# Helices and loops in a binder for a PD-(D/E)XK nuclease superfamily protein

A phenylalanine on one of the target's helices lay between two helices of the starting binder, within a largely hydrophobic patch. The target was a PD-(D/E)XK nuclease superfamily protein from Alphaproteobacteria, and the binder was an 85-residue miniprotein. All structures and outcomes here were computed, and none was measured.

Target sequence: MPELIEILKPEVEATIERLHSKKFRPDPIAGEHFSKIVSVMSSAYKRHGYILEKAILERLKQNPDFVVWEDQKFQVPSTADHIVDSAIQNPEDVFGSETSYREGHRKLQVDAILYKPKTKQIFAYEIKRGSGLHDAGKRRSILRDLLCLQTLLKSYGEGKGFDILGARAHIIFYYGQCSIKKPFSLTKDELDEHFGYPIVDEIEEVNDYFRSRLFSILSG

Starting binder: DDDDEEEKFLKAINKILDELQKLFLDFFGQDDKEIREKIKKLFKEAKKQLRKQVKENGYGPKKLKKFFKKVIKALIKFMKDQQDD

This is the structural model for those sequences.
């Protein structure tokens, strides 16, 4: 089984190439080289978030006891939104509310879904690179989607043919302070215990590689 | 008024430096207070040198070219020093 870093190097290299070849408009005051640094660093934040998502997903897939996938078109029916409307003031109320997963009026991108066959638990994760300290409107939207996911996740997993005894939706704020409260949020230092499987050191090796490669294009 | 225009210019450049400082803190200073302080010191010194450059040599894109080169060189040195850890 290859190390996580070897799996992720091609994605890191592709990302670095995109950052290096990125076209930008130089600031007339700062000049071309400084403007390149600002442009690259601004873009690198978002692109590193994608690398982080893939690193977590691929690391979880390395555990033979885990079944792991993603869903870019997770369906949200209006019934889920209606349940969440009642719970938005008391988010933990959704733990007692389940609804049937079916074709919806809107969809979510779910960064990682994990099923543990031994415990029959299903998990879904949204992954954020940095702090989730956003304006109130963005926080409400993130929370709504997370709660909808919580209400649908068991039925969703059953529709995939899994036997589900429990379901939990989480949001990971890998490097940041949680703008969404426990028990929904997770941070970097909580991940190994949460999964019952070591992931953080391996992911940090990928992150160190990305930072080193980013340095090479900023200095050149 | 020349003092008013000088201050507007300094404010604009300081805003660019603040943005870059935030990006460096986000990328290199996650959970390490020592690294965060090194970054803050680096950008504080850059702002001090900006004020000195403007006072001694005036302002404008041509007069800042050497200043930005010095900032870039300092950023590169900082990044090299972190790789040795």
């Amino acid at each position: 089984m290859p190390e996580l870093i070897e799996i992720l190097k091609p994605e890191v290299e592709a990302t670095i190439e995109r950052l290096h070849s990125k076209k930008f408009r130089p600031d007339p005051i700062a000049g071309e080289h400084f403007s390149k640094i600002v442009s690259v660093m601004s873009s690198a934040y978002k692109r590193h978030g994608y690398i982080l998502e893939k690193a977590i997903l691929e690391r979880l897939k390395q555990n033979p006891d885990f079944v792991v996938w993603e869903d870019q078109k997770f369906q949200v029916p209006s019934t889920a939104d209606h349940i969440v409307d009642s719970a938005i003031q008391n988010p933990e109320d959704v733990f007692g509310s389940e609804t049937s997963y079916r074709e919806g009026h809107r969809k979510l991108q779910v960064d990682a879904i994990l099923y543990k066959p031994k415990t029959k638990q299903i998990f879904a994760y949204e992954i954020k690179r940095g702090s989730g300290l956003h304006d109130a409107g963005k926080r409400r939207s993130i929370l709504r989607d997370l709660l909808c996911l919580q209400t649908l996740l068991k039925s969703y997993g059953e529709g995939k043919g899994f036997d589900i005894l429990g379901a939990r939706a989480h949001i990971i704020f890998y490097y940041g302070q949680c703008s969404i409260k426990k028990p929904f949020s997770l941070t970097k230092d909580e991940l190994d215990e949460h999964f019952g499987y070591p992931i953080v050191d391996e992911i940090e090796e990928v992150n160190d590689y990305f930072r080193s490669r980013l340095f090479s294009i900023l200095s050149g | 008024d020349d003092d008013d225009e000088e201050e507007k210019f300094l404010k604009a450049i300081n805003k660019i430096l603040d943005e870059l400082q935030k990006l460096f803190l986000d990328f290199f200073g996650q959970d390490d207070k020592e690294i965060r302080e090194k970054i803050k010191k680096l950008f504080k010194e850059a702002k001090k040198q900006l004020r000195k450059q403007v006072k001694e040599n005036g302002y404008g894109p041509k007069k800042l070219k050497k200043f930005f080169k010095k900032v870039i060189k300092a950023l590169i040195k900082f990044m090299k020093d972190q790789q040795d850890d």

That phenylalanine, target F34, met binder helices 1 and 3, while the end of helix 1 and the following loop reached target Y45, Y175 and R211. Each candidate carried two binder replacements and was compared with the parent sequence, the best design up to that point.

## The two contacting helices

The first candidate combined L23M and I76P. Binder L23 had rested on target M41 and S42, and I76 on target S219. The calculation disfavored the pair and gave no reliable binding pose. Proline lacks the backbone NH needed for helical hydrogen bonding and may have distorted helix 3, although the methionine could also have contributed.

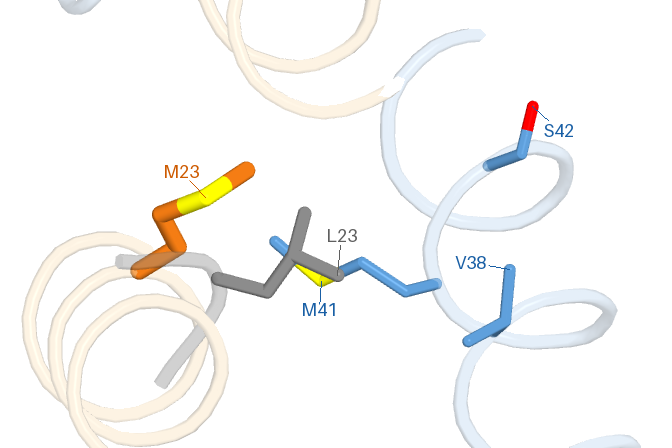
L23M beside target V38, M41 and S42, with the old side chain gray, the new one orange and target residues blue. In every panel, a dashed line is a polar contact in that particular model; the description keeps to bonds found in a majority of the models.

Next came I16F and I72M, where binder I16 had touched target F34 and I72 had touched target H33, F34 and I37. The calculation had no real preference, so the parent sequence stayed. F16 spread across target A30, F34 and V38, while M72 let go of F34, suggesting that gains and losses balanced.

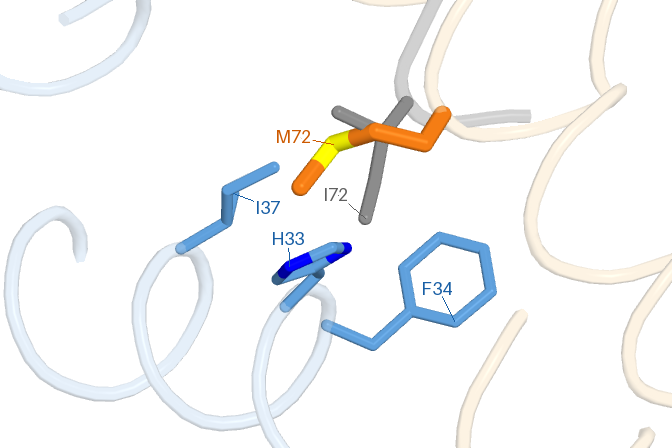
I72M with target H33, F34 and I37.

## The end of helix 1 and its loop

F27L was paired with K80L. Binder F27 had nestled among target M41, A44, Y45, H48, F210 and L214, whereas K80 only grazed target F215. This candidate was disfavored. With no dependable pose to inspect, neither replacement could be singled out.

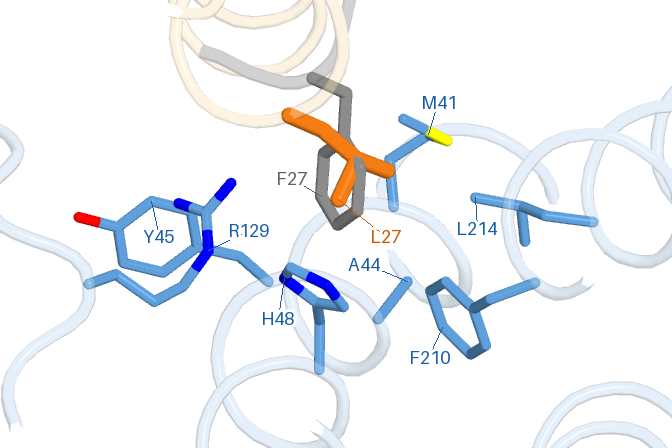
F27L among target M41, A44, Y45, H48, F210 and L214.

F27I changed the same position, together with Q30P at a loop glutamine that had leaned on target Y175. The calculation strongly favored this candidate, which became the parent sequence. Binder I27 kept target M41, A44, Y45 and L214, and its backbone hydrogen-bonded to target R211. Binder P30 stayed on Y175, now joined by D31, and binder F28 gained L214. A smaller side chain and a stiffer loop may together have seated this segment better.

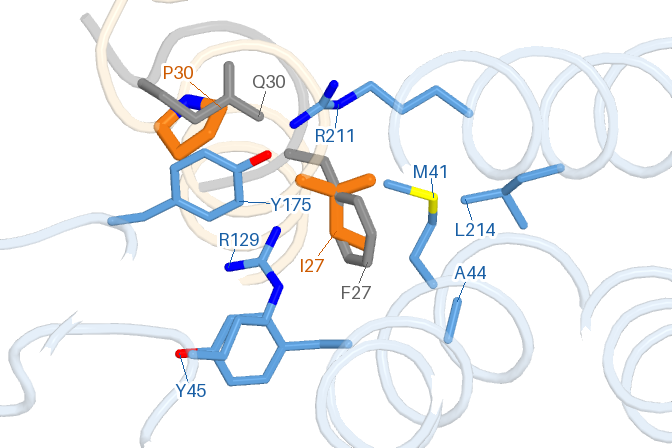
F27I and Q30P with target M41, Y45, Y175, R211 and L214.

L17H and F28V replaced a leucine on target F34 and a phenylalanine against target M41, R211 and L214. They were heavily disfavored, and no convincing complex emerged. Histidine is more polar than leucine and valine much shorter than phenylalanine, so hydrophobic packing may have suffered at either end.

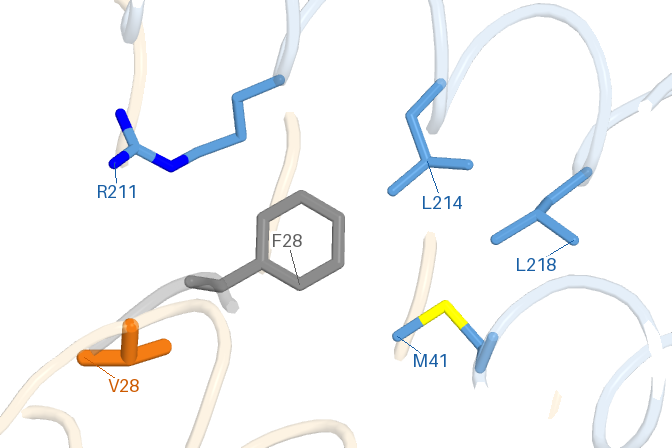
F28V near target M41, R211, L214 and L218.

## Around target F34 and along helix 3

Another candidate joined L17R to F68V. Both original residues had contacted target F34, and binder F68 also covered target A30. The calculation strongly disfavored it, leaving the pose uncertain. Adding a charge while removing a ring plausibly spoiled the nonpolar surroundings of F34.

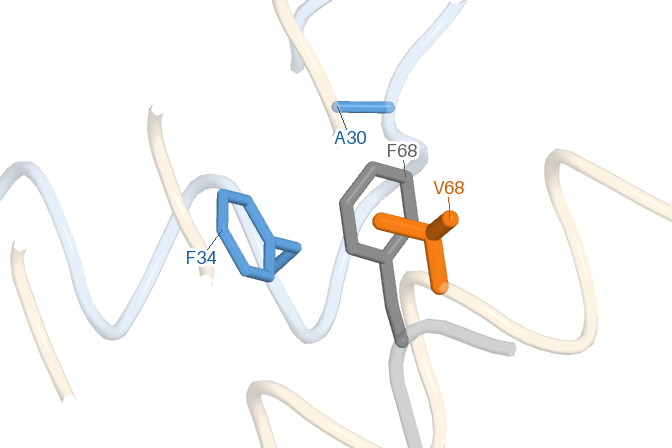
F68V, laid onto the earlier design's pose, with target A30 and F34.

E19V altered a residue that brushed target V38, and I76T one that lay against target F215 and S219. The result was essentially level with the parent sequence, which was retained. V19 remained marginal, and T76 kept only S219, while binder Q83 picked up F215, perhaps compensating.

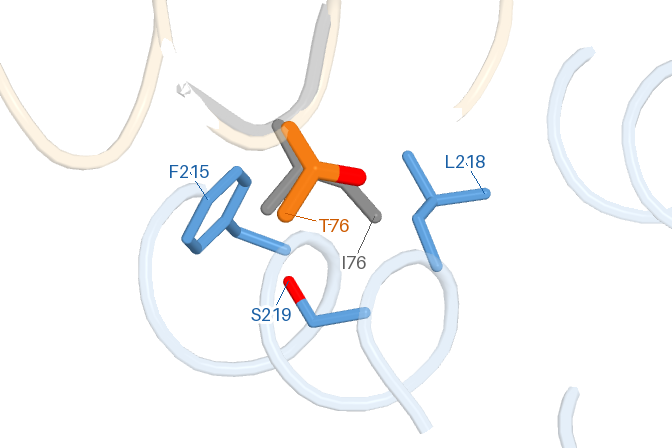
I76T beside target F215, L218 and S219.

## The loop and its neighbors

P30Q and D31N changed two residues on target Y175, of which D31 also formed a salt bridge with target K188. The pair was neither favored nor disfavored, and was not kept. Q30 still met Y175, and N31 hydrogen-bonded to target K188 and E204. Neutral hydrogen bonds apparently could stand in for the salt bridge, and proline was dispensable in this combination.

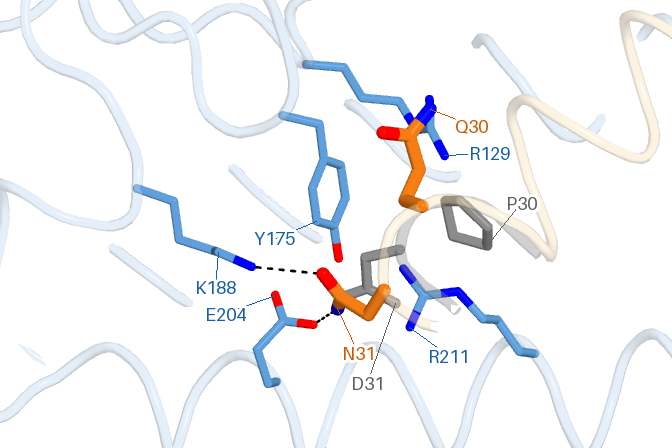
D31N and P30Q near target Y175, K188, E204 and R211, with the old binder laid onto the new pose.

I27S came with M79W. Binder I27 had packed against target M41, A44, Y45 and L214, and M79 against target F215. These replacements were sharply disfavored and yielded no trustworthy pose. Serine may have been too short to reach its neighbors, or tryptophan too bulky beside F215.

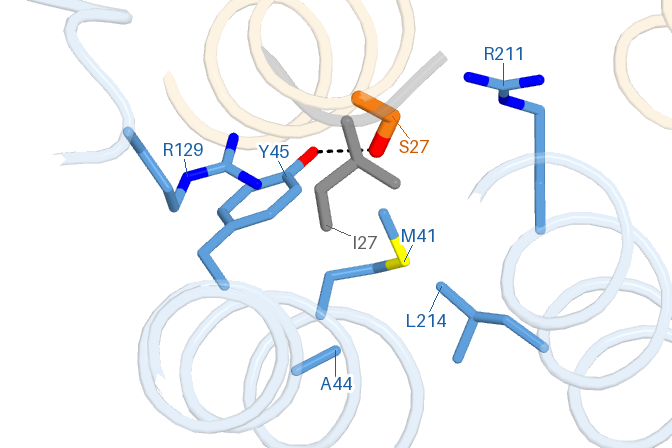
I27S with target M41, A44, Y45, R211 and L214.

P30Q, at the proline on target Y175, was then combined with K69R, at a lysine that skimmed target H33. The calculation disfavored this candidate by a wide margin. Q30 kept Y175 and hydrogen-bonded to target R211, but R69 found no stable partner, and binder F9 and L20 lost target I29 and I37, respectively. Since P30Q had been tolerated alongside D31N, its companion seemed to matter, though the contacts hardly explained so large a drop.

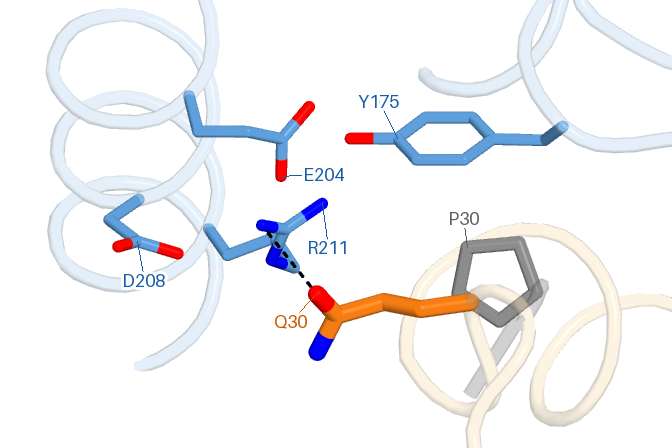
P30Q near target Y175, E204, D208 and R211.

## The aspartates near target Y45 and K188

D26V and D31I made two acidic residues hydrophobic. Binder D26 had touched target Y45 and made a backbone hydrogen bond to target R129, while D31 had engaged target Y175 and K188. The pair was strongly disfavored. V26 kept both contacts and added target L133, but I31 traded its partners for target R211. Unlike aspartate or asparagine, isoleucine could offer K188 no polar group, a possible cause of the decline.

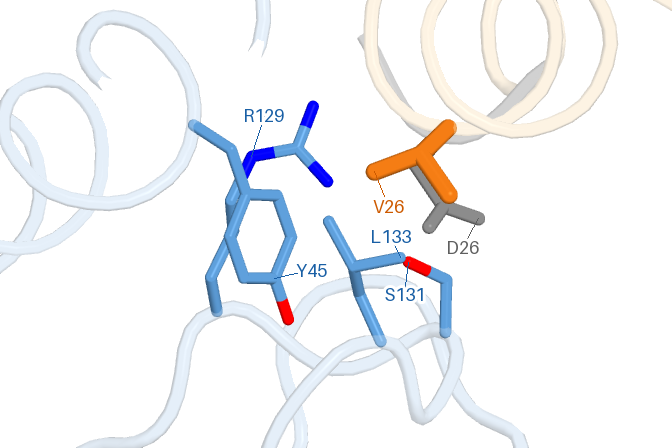
D26V with target Y45, R129, S131 and L133.

E19R and D26A followed, at the glutamate just reaching target V38 and the aspartate beside target Y45 and R129. Favored by the calculation, this candidate became the parent sequence. R19 packed on V38 and hydrogen-bonded to target S42, probably helped by its length. A26 preserved both earlier contacts, as the backbone bond needed no acidic side chain, and alanine also suits a helix. Their separate contributions were unresolved.

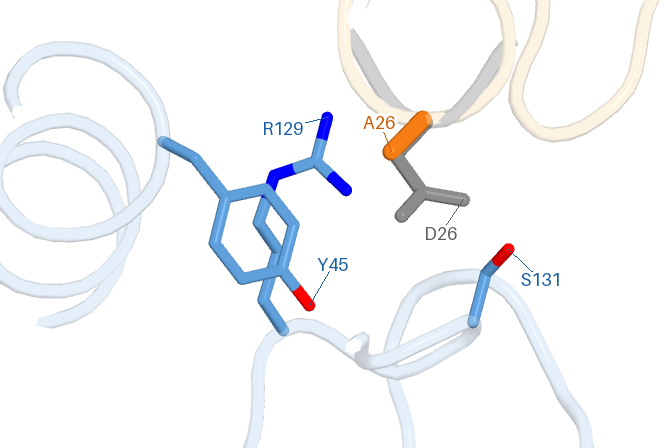
D26A beside target Y45, R129 and S131.

## The hydrophobic face from target F34 to F215

L20W and F68R altered a leucine spanning target F34, I37, V38 and M41 and a phenylalanine over target I29, A30 and F34. The calculation came down heavily against them and could not place the binder with confidence. Tryptophan probably crowded a snug position, or arginine brought charge onto a nonpolar surface.

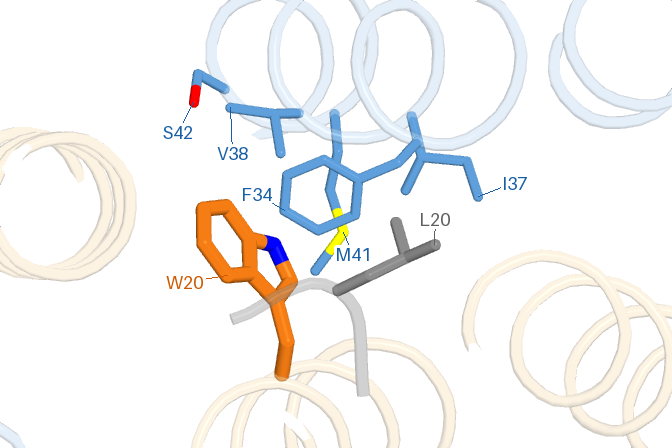
L20W among target F34, I37, V38, M41 and S42.

In L17I and F28L, the original residues had contacted target F34 and target M41 and R211, respectively. Although chemically conservative, the pair was strongly disfavored. I17 scarcely reached F34, L28 only grazed R211, and binder V71 also lost F34. Side-chain shape seemed to matter beyond hydrophobicity alone.

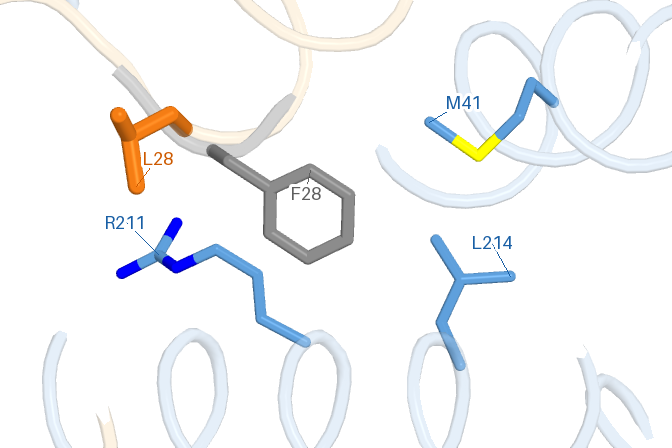
F28L with target M41, R211 and L214.

F28W changed that same ring on target M41 and R211, while I72A shortened the residue on target H33, F34 and I37. The calculation was indifferent, and the parent sequence stood. W28 kept its partners and added target L214. A72 retained only H33, but binder L75 reached I37. Position 28 apparently had room for a larger aromatic, and bulk at 72 seemed optional.

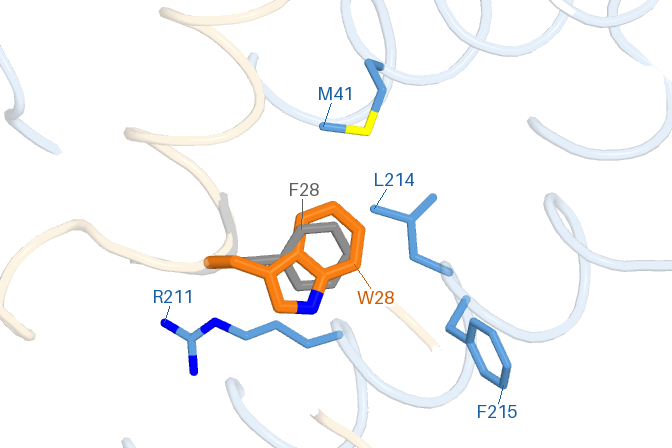
F28W near target M41, R211, L214 and F215.

L17E, at the leucine on target F34, was tested with Q83S, at a glutamine on target F215. This combination was greatly disfavored, with no credible pose. A carboxylate beside F34 was a plausible cause, consistent with the other candidates lacking L17, though serine's shorter reach could also have mattered.

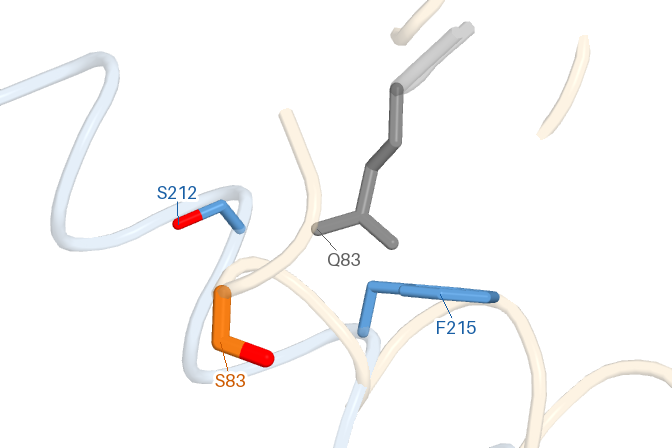
Q83S, laid onto the earlier design's pose, with target S212 and F215.

I27Q and I72E made two isoleucines polar. Binder I27 had contacted target M41, A44, Y45 and L214, and I72 target H33, F34 and I37. The calculation favored the pair, and both were carried forward. Q27 kept the backbone bond to target R211 and lay along R211, L214 and F215, while E72 touched only H33. Binder F24 gained F215, although binder D31 now sat near the like-charged target D189. Glutamine's reach may have allowed a different seating, but neither replacement was tested alone.

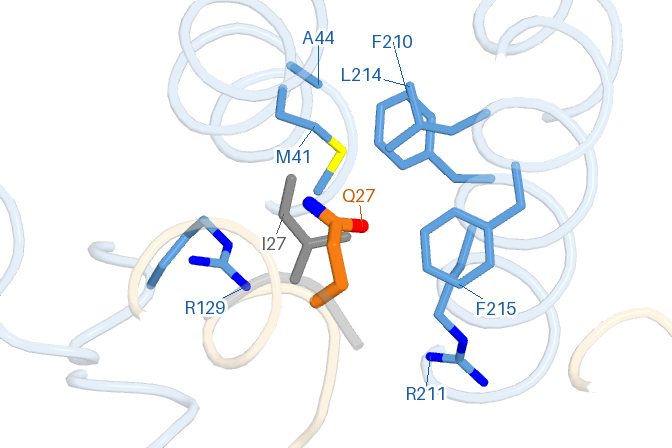
I27Q with target M41, A44, R211, L214 and F215.

## The whole interface

That last candidate was the best overall and was strongly favored over the start, with a confidently predicted interface. It differed by E19R, D26A, F27Q, Q30P and I72E.

Final binder: DDDDEEEKFLKAINKILDRLQKLFLAQFGPDDKEIREKIKKLFKEAKKQLRKQVKENGYGPKKLKKFFKKVEKALIKFMKDQQDD

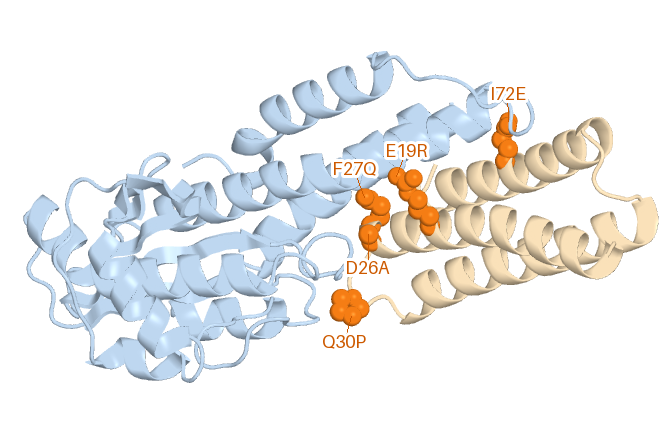
The final complex, with the target pale blue, the binder pale orange and side chains that differ from the start as orange spheres.

The predictions favored a hydrophobic center, with binder L20, F68 and V71 around target F34, L23 and F24 on target M41, and M79 beside target F215. They also favored keeping L17, although it made no clear target contact in the final model, and an aromatic at binder position 28 against target R211.

Around that center, the preferred designs had arginine at binder position 19 reaching target S42, and alanine at 26 and isoleucine or glutamine at 27, with backbone hydrogen bonds to target R129 and R211. Binder position 31 was best left polar, and 72 accepted varied side chains next to target H33. Because replacements came in pairs, these preferences remained inferences. The predictions argued against proline within helix 3, charge at binder positions 17 or 68, tryptophan at 20 or 79, and smaller side chains at 28 or 68.